# Designing an antibody Fv against an SHSP domain-containing protein

The target, an SHSP domain-containing protein from a Planctomycetota bacterium: MHPLRRRTVVLVPIDFWERVNQLHREVNRLFDEALRAVRPALIFDTHIELIPPVDICVDEAFVTVVVALPGALPEDVDVALEGDDTLVVRGRIERPVWGRVVQQECRFGPFERHIRLPERVETANLSEAEMSEGLLVVRLRRKRL

The starting Fv, numbered sequentially along each chain: VH: EVQLVESGGGLVQPGGSLRLSCAASGFTFSDADIHWVRQAPGKGLEWVGLILVKYDYPIYDPKFQDRATISADNSKNTAYLQMNSLRAEDTAVYYCARSDDRGIAYWGQGTLVTVSS VL: DIQMTQSPSSLSASVGDRVTITCRASRDVSKYLNWYQQKPGKAPKVLIYYADKLEEGVPSRFSGSGSGTDYTLTISSLQPEDFATYYCLQTSGPRSTFGQGTKVEIK

Structure prediction before any mutation:
Amino acid sequence: MHPLRRRTVVLVPIDFWERVNQLHREVNRLFDEALRAVRPALIFDTHIELIPPVDICVDEAFVTVVVALPGALPEDVDVALEGDDTLVVRGRIERPVWGRVVQQECRFGPFERHIRLPERVETANLSEAEMSEGLLVVRLRRKRL
Amino acid sequence: EVQLVESGGGLVQPGGSLRLSCAASGFTFSDADIHWVRQAPGKGLEWVGLILVKYDYPIYDPKFQDRATISADNSKNTAYLQMNSLRAEDTAVYYCARSDDRGIAYWGQGTLVTVSS
Amino acid sequence: DIQMTQSPSSLSASVGDRVTITCRASRDVSKYLNWYQQKPGKAPKVLIYYADKLEEGVPSRFSGSGSGTDYTLTISSLQPEDFATYYCLQTSGPRSTFGQGTKVEIK
């Protein structure tokens, strides 16, 4: 694992697993809402996994991975390559204490994504990653096969 | 053996158009990056642009953005360069080339386009 | 975007001479710089890639060096077949750019 500099951080998919994780998150949300409607006092710490959304863009030199991580601190996020085709993004978004939660759609807590890249990338010259305005941007140089 | 063969050059009048073809063989065309590079007589190499064939996505030098179109046809293993509004300074040998981890490593023989009245 | 300035524009040298050609990029290209040889009427041929890696089949008298913005092609002992024009190419992104070329003439 190659940790980022303090002002920059991190993100994840496997195509199939991204869809499964999205569905899993949505099912858990609906279940949680149903339980709150019947017996609100029975709703506890629902550990719904945080699955950050990801875009992947390509240009002549780079595969660029963009991750939405609103509220993440750069020091709490790590980025690494598995081989030359998978970007691993892990970390944690801490929820501040603002009082009693009466409606919850924001996701906090630990996350880990394994993002299958659309092509192989160079591993010896790991490109920079940085975080700004709730987005992690990781530039990975293409192997140009 | 990697091969790239340009065709479609010749004499064109000012204000006209060219459409060049780059027939490719010896590699997986659908995963390739195909470049167009030109060279005016007695002048240096000038990068025109490329197509990321896998993504059907062309990228151009801004100098050519408004009048060039680079495309590919996977069924024919062929890339194309269309340029419009030709002028005398567009007279050049036009090369297509494939890049890999060594940069632009495989070149065609070039095809001459002459823009003259 | 990234401009490449190549020097000298031309040079004359004798067989056996050491020849040095430089390229300067307007921004850091992080060793994503290649060197090409072109003989009259022929397509360019890659000599050096990633600043200092010798292409297969290229004689060992050719070498490349540099980092950041400044790069050098060296021919340690010039041979008659090395009469050609030499180009650098940056591939750092977002778009590739050639230097203007250096013509090497044998005295």

Every structure and binding outcome here is a computed prediction, not a measurement.

## Trial 1: heavy leucine 52 to phenylalanine, heavy tyrosine 57 to arginine

In CDR-H2, Leu52 rests against target Asp59, while Tyr57 grazes target Val58. The variant greatly underperforms the starting design in silico and has no reliable pose. Phenylalanine may crowd the interface, but either substitution could be responsible.

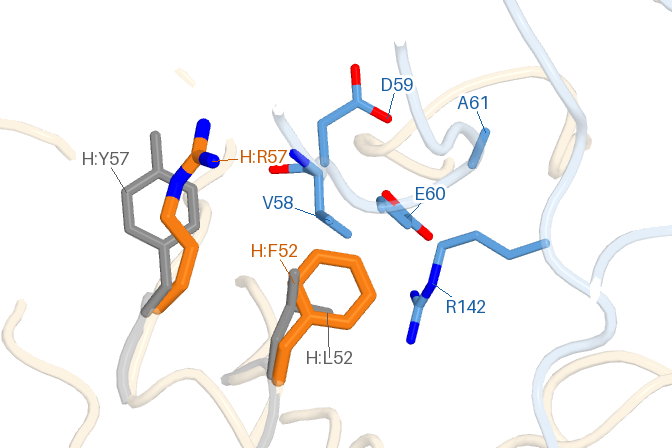
Heavy Phe52 and Arg57 overlaid on the earlier pose near target Val58, Asp59 and Arg142, with old side chains gray, new ones orange and target residues blue. Only one of the repeated predictions is pictured each time, with dashes for its possible hydrogen bonds; the text counts only contacts that most of the models share.

## Trial 2: light proline 94 to asparagine

Pro94, in CDR-L3, only brushes target Asp59 and Glu60. Predicted binding is stronger, making this variant the current lead. Asn94 packs against Asp59 and hydrogen-bonds to the Glu60 backbone. The gain probably comes from offering a polar group where proline has none.

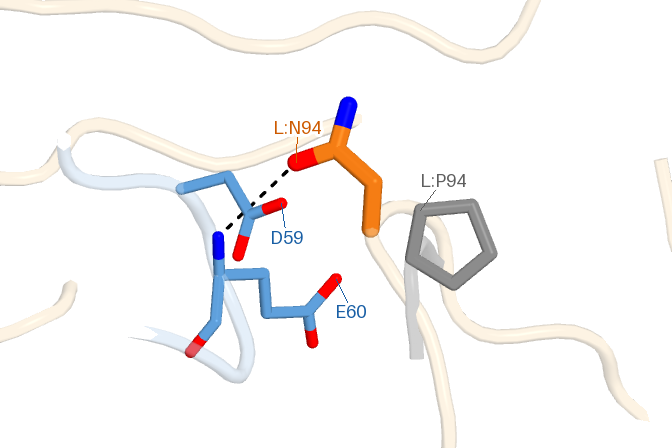
Light proline 94 to asparagine, beside target Asp59 and Glu60.

## Trial 3: heavy serine 99 to arginine, light tyrosine 32 to phenylalanine

Heavy Ser99, in CDR-H3, makes no lasting target contact. Light Tyr32, in CDR-L1, packs against target Arg141 and hydrogen-bonds to it. Against the current lead, the predicted effect is strongly negative, with no dependable pose. Losing tyrosine's hydroxyl could matter, as could arginine's bulk.

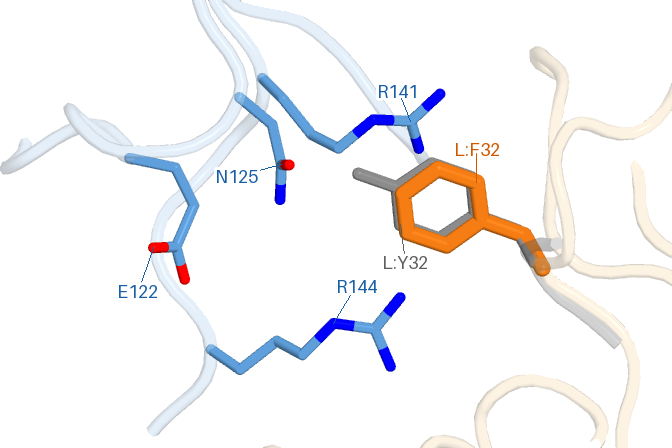
Light tyrosine 32 to phenylalanine, near target Glu122 and Arg141.

## Trial 4: heavy tyrosine 57 to phenylalanine, heavy serine 99 to glutamine

Tyr57 skims target Val58, and Ser99 has no regular partner on the target. The pair is predicted to destabilize the complex severely, leaving its arrangement uncertain. The sparse original contacts do not explain why.

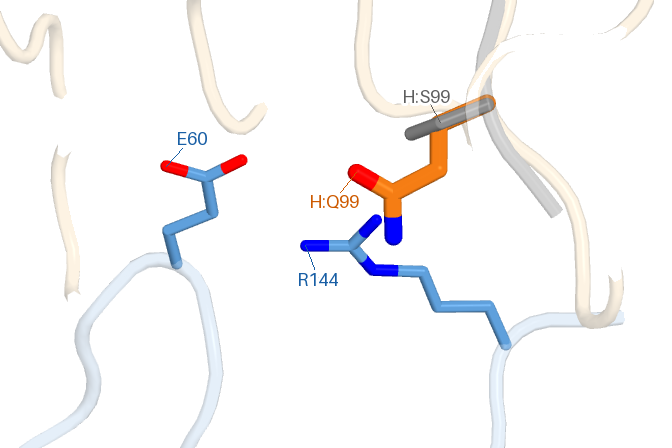
Heavy serine 99 to glutamine, overlaid on the earlier pose near target Glu60 and Arg144.

## Trial 5: heavy tyrosine 55 to leucine, heavy arginine 98 to glycine

Tyr55, in CDR-H2, lies against target Val58 and Pro118 and hydrogen-bonds to Glu119. Arg98, in CDR-H3, just reaches target Leu145. Predicted binding is much weaker, and no convincing pose emerges. Leucine lacks tyrosine's ring and hydroxyl, while glycine may loosen its loop.

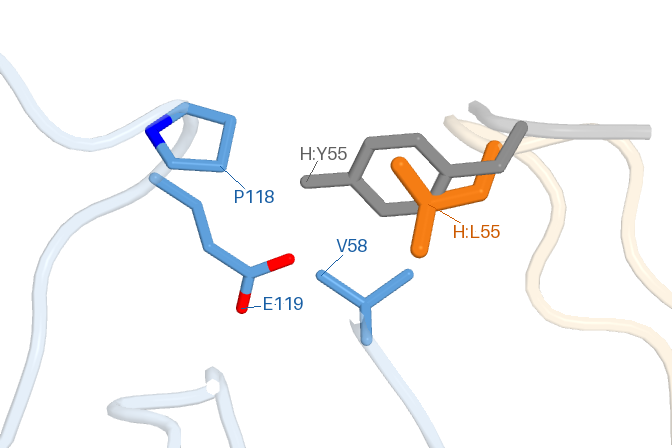
Heavy tyrosine 55 to leucine, overlaid on the earlier pose near target Val58, Pro118 and Glu119.

## Trial 6: heavy tyrosine 55 to phenylalanine, heavy serine 99 to threonine

Tyr55 spans target Val58, Pro118 and Glu119, while Ser99 lacks a steady contact. This variant underperforms badly in silico and cannot be placed reliably. Phenylalanine keeps the ring but not the hydroxyl that can bond to Glu119. Position 99 may also have little room, since all three larger replacements appear in losing pairs.

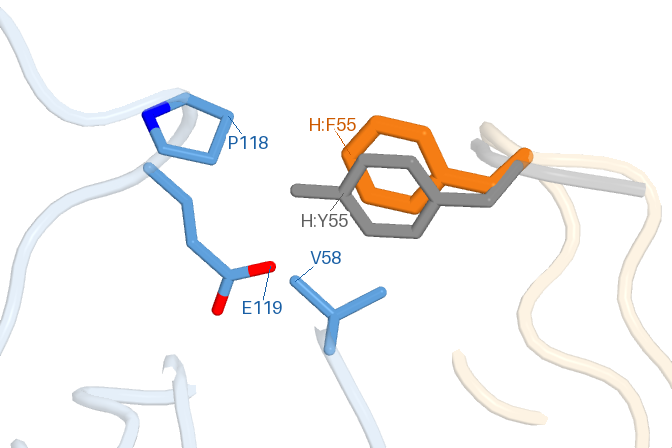
Heavy tyrosine 55 to phenylalanine, overlaid on the earlier pose near target Val58, Pro118 and Glu119.

## Trial 7: light serine 30 to glutamate, light serine 96 to aspartate

Ser30, in CDR-L1, has no consistent target contact. Ser96, in CDR-L3, hydrogen-bonds to target Glu60 through both backbone and side chain. Together the substitutions are predicted to stabilize the complex, and both enter the current lead.

Glu30 forms a salt bridge with target Arg141, while Asp96 gives up serine's bonds and puts a negative charge near Glu60. The bridge may outweigh that repulsion, though neither substitution is tested alone.

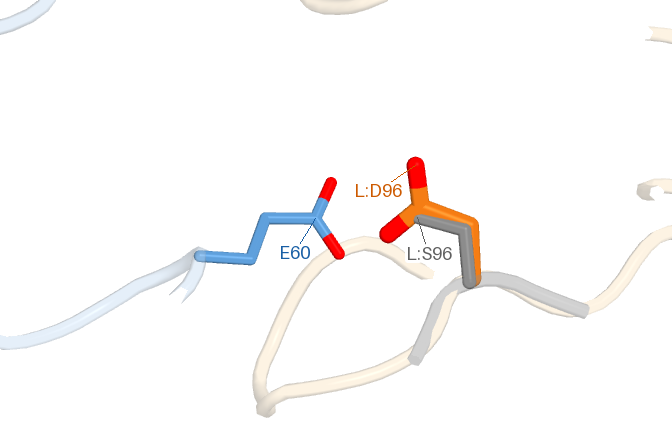
Light serine 96 to aspartate, beside target Glu60.

## Trial 8: heavy tyrosine 57 to alanine, light aspartate 96 to threonine

Heavy Tyr57 brushes target Val58 and Asp59, and light Asp96 sits near the like-charged target Glu60. The predicted effect is sharply negative. Thr96 restores the hydrogen bonds to Glu60, but Ala57 makes no steady contact and light Asn94 loses its bond to the Glu60 backbone. A local repair can apparently be outweighed by losses nearby.

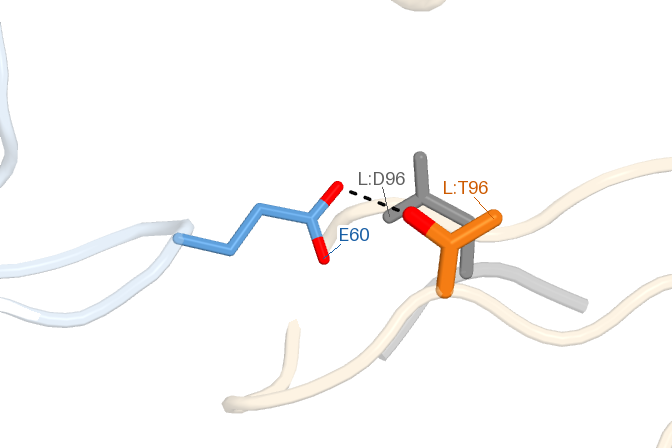
Light aspartate 96 to threonine, beside target Glu60.

## Trial 9: light serine 92 to glycine

Ser92, in CDR-L3, hydrogen-bonds to target Arg141 through its own backbone. Predicted binding becomes far weaker, with no trustworthy pose. Glycine retains those backbone atoms, so its flexibility may be unsettling the loop that presents them.

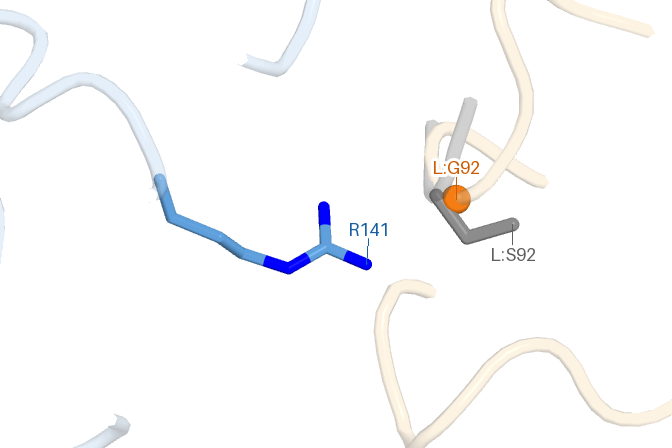
Light serine 92 to glycine, overlaid on the earlier pose near target Arg141.

## Trial 10: light arginine 95 to asparagine

Arg95, also in CDR-L3, makes glancing contact with target Glu60. The variant underperforms the current lead in silico. Asn95 keeps that faint contact, and light Ser92 gains a hydrogen bond to target Arg141. However, light Tyr32 loses one to target Glu122, and light Asn94 loses its bond to the Glu60 backbone. Arginine may support the loop or offset the nearby negative charges.

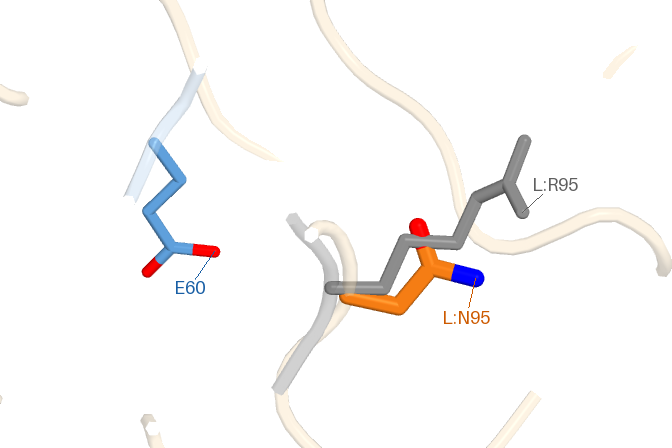
Light arginine 95 to asparagine beside target Glu60, with the earlier binder overlaid on the new pose.

## Trial 11: heavy lysine 54 to serine, heavy aspartate 101 to arginine

Lys54, in CDR-H2, hydrogen-bonds to the backbone of target Pro118. Asp101, in CDR-H3, pairs backbone to backbone with target Arg144. The substitutions are predicted to destabilize the complex greatly, and its pose is unresolved. Serine may be too short to reach Pro118, and arginine could repel Arg144.

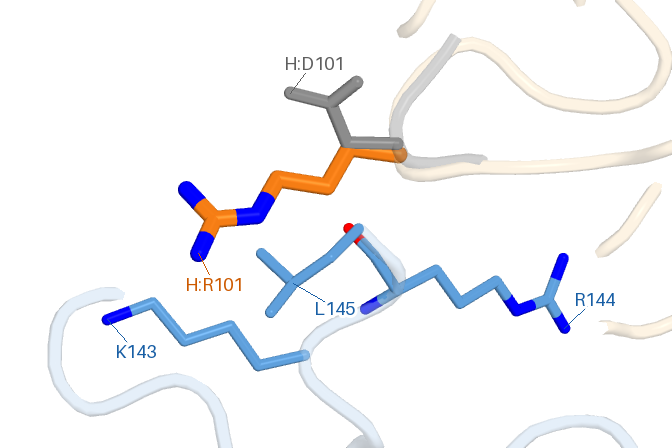
Heavy aspartate 101 to arginine, overlaid on the earlier pose near target Lys143, Arg144 and Leu145.

## Trial 12: heavy aspartate 33 to tyrosine, light aspartate 96 to histidine

Heavy Asp33, in CDR-H1, forms a salt bridge with target Arg142, while light Asp96 neighbors target Glu60. Much weaker binding is predicted, without a credible pose. Neutral, bulky tyrosine cannot keep the bridge, a plausible cost, though histidine may contribute too.

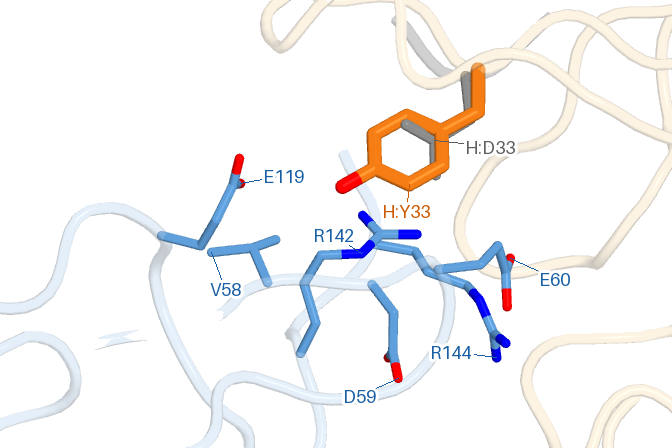
Heavy aspartate 33 to tyrosine, near target Asp59, Glu60 and Arg142.

## Trial 13: heavy leucine 52 to arginine

Leu52 packs against target Asp59. The predicted effect is heavily negative, and the Fv finds no well-defined position. Although arginine complements Asp59 in charge, this result and the earlier phenylalanine variant suggest a space too tight for larger side chains.

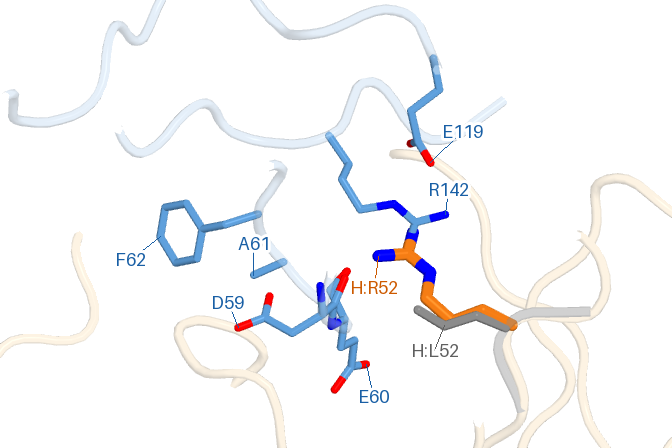
Heavy leucine 52 to arginine, overlaid on the earlier pose near target Asp59, Glu60 and Arg142.

## Trial 14: heavy tyrosine 55 to phenylalanine, light aspartate 96 to glutamate

Heavy Tyr55 covers target Val58 and Pro118 and bonds to Glu119; light Asp96 lies close to target Glu60. In silico, the pair underperforms by a wide margin and yields no reliable pose. Every variant lacking the Tyr55 hydroxyl fares poorly, which suggests it matters, although each carries a second substitution.

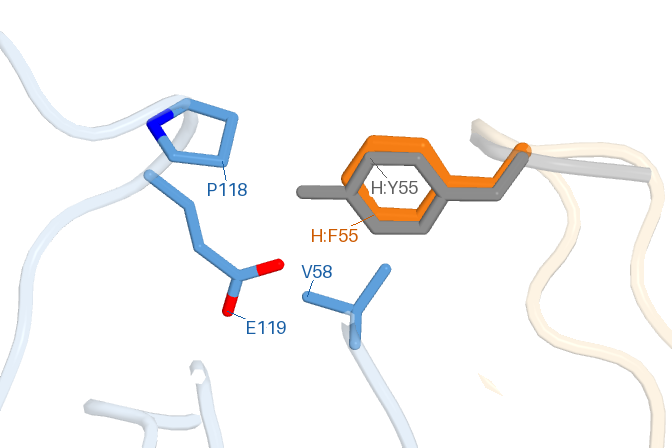
Heavy tyrosine 55 to phenylalanine, overlaid on the earlier pose near target Val58, Pro118 and Glu119.

## Trial 15: heavy tyrosine 57 to leucine, light threonine 91 to aspartate

Heavy Tyr57 grazes target Val58 and Asp59. Light Thr91, in CDR-L3, brushes target Ala61 and Arg141. Stronger binding is predicted, and the current lead takes on both substitutions.

Leu57 packs against Val58, and Asp91 forms a salt bridge with target Arg144. Heavy Leu52 adds contacts with target Glu60 and Arg142, while light Tyr32 loses its bond to target Glu122. Both the hydrophobic fit and the charge pairing could help, but their shares cannot be separated.

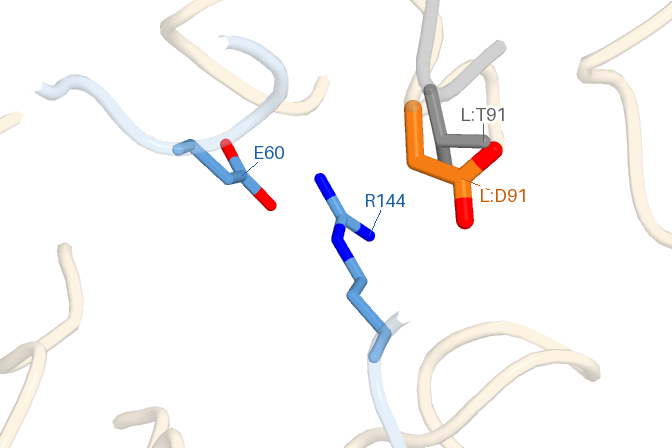
Light threonine 91 to aspartate, near target Glu60 and Arg144.

## Trial 16: heavy leucine 50 to phenylalanine

Leu50, in CDR-H2, rests against target Glu60. The substitution is predicted to destabilize the complex substantially. Phe50 still packs there, but heavy Leu52 loses contact with target Glu60 and Arg142, and heavy Ile59 with Glu60. The larger ring probably holds its neighbors away from the target.

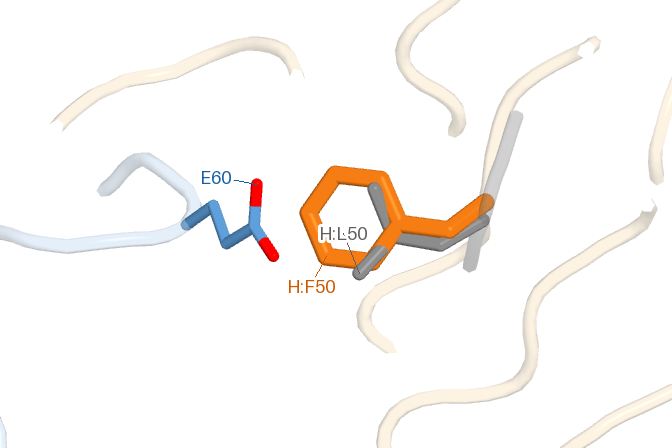
Heavy leucine 50 to phenylalanine, beside target Glu60.

## What this target wants from a binder

The best design comes from trial 15 and carries heavy Leu57 with light Glu30, Asp91, Asn94 and Asp96. It far outperforms the start in silico, though its predicted interface is only moderately certain.

Its sequence: VH: EVQLVESGGGLVQPGGSLRLSCAASGFTFSDADIHWVRQAPGKGLEWVGLILVKYDLPIYDPKFQDRATISADNSKNTAYLQMNSLRAEDTAVYYCARSDDRGIAYWGQGTLVTVSS VL: DIQMTQSPSSLSASVGDRVTITCRASRDVEKYLNWYQQKPGKAPKVLIYYADKLEEGVPSRFSGSGSGTDYTLTISSLQPEDFATYYCLQDSGNRDTFGQGTKVEIK

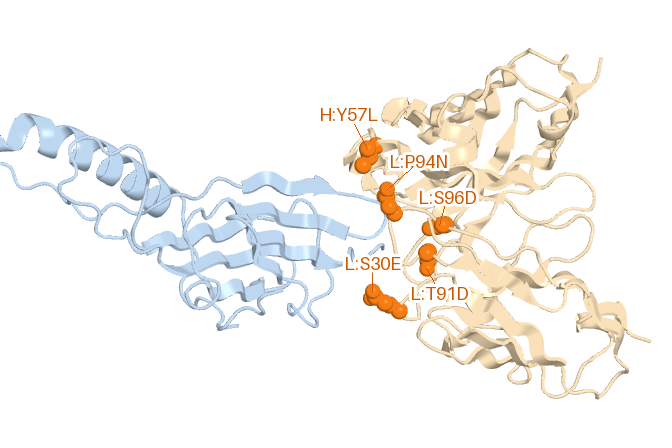
The final complex, with the target pale blue, the binder pale orange and the substituted side chains as orange spheres.

The predictions favor acidic side chains facing the target's arginines: light Glu30 at Arg141, heavy Asp33 at Arg142 and light Asp91 at Arg144. Along target Val58 to Glu60, they favor aliphatic packing from heavy Leu50, Leu52, Leu57 and Ile59, with light Asn94 bonding to the backbone.

They also favor keeping the hydrogen bonds from heavy Lys54, Tyr55 and Asp101 to target Pro118, Glu119 and Arg144, respectively, and from light Tyr32 and Ser92 to target Arg141. Light Asp96 is retained, but its own value remains unclear.

The clearest things to avoid, based on single substitutions, are phenylalanine at heavy 50, arginine at heavy 52, glycine at light 92 and asparagine at light 95. Paired substitutions argue more tentatively against enlarging heavy Ser99 or removing the hydroxyl of heavy Tyr55.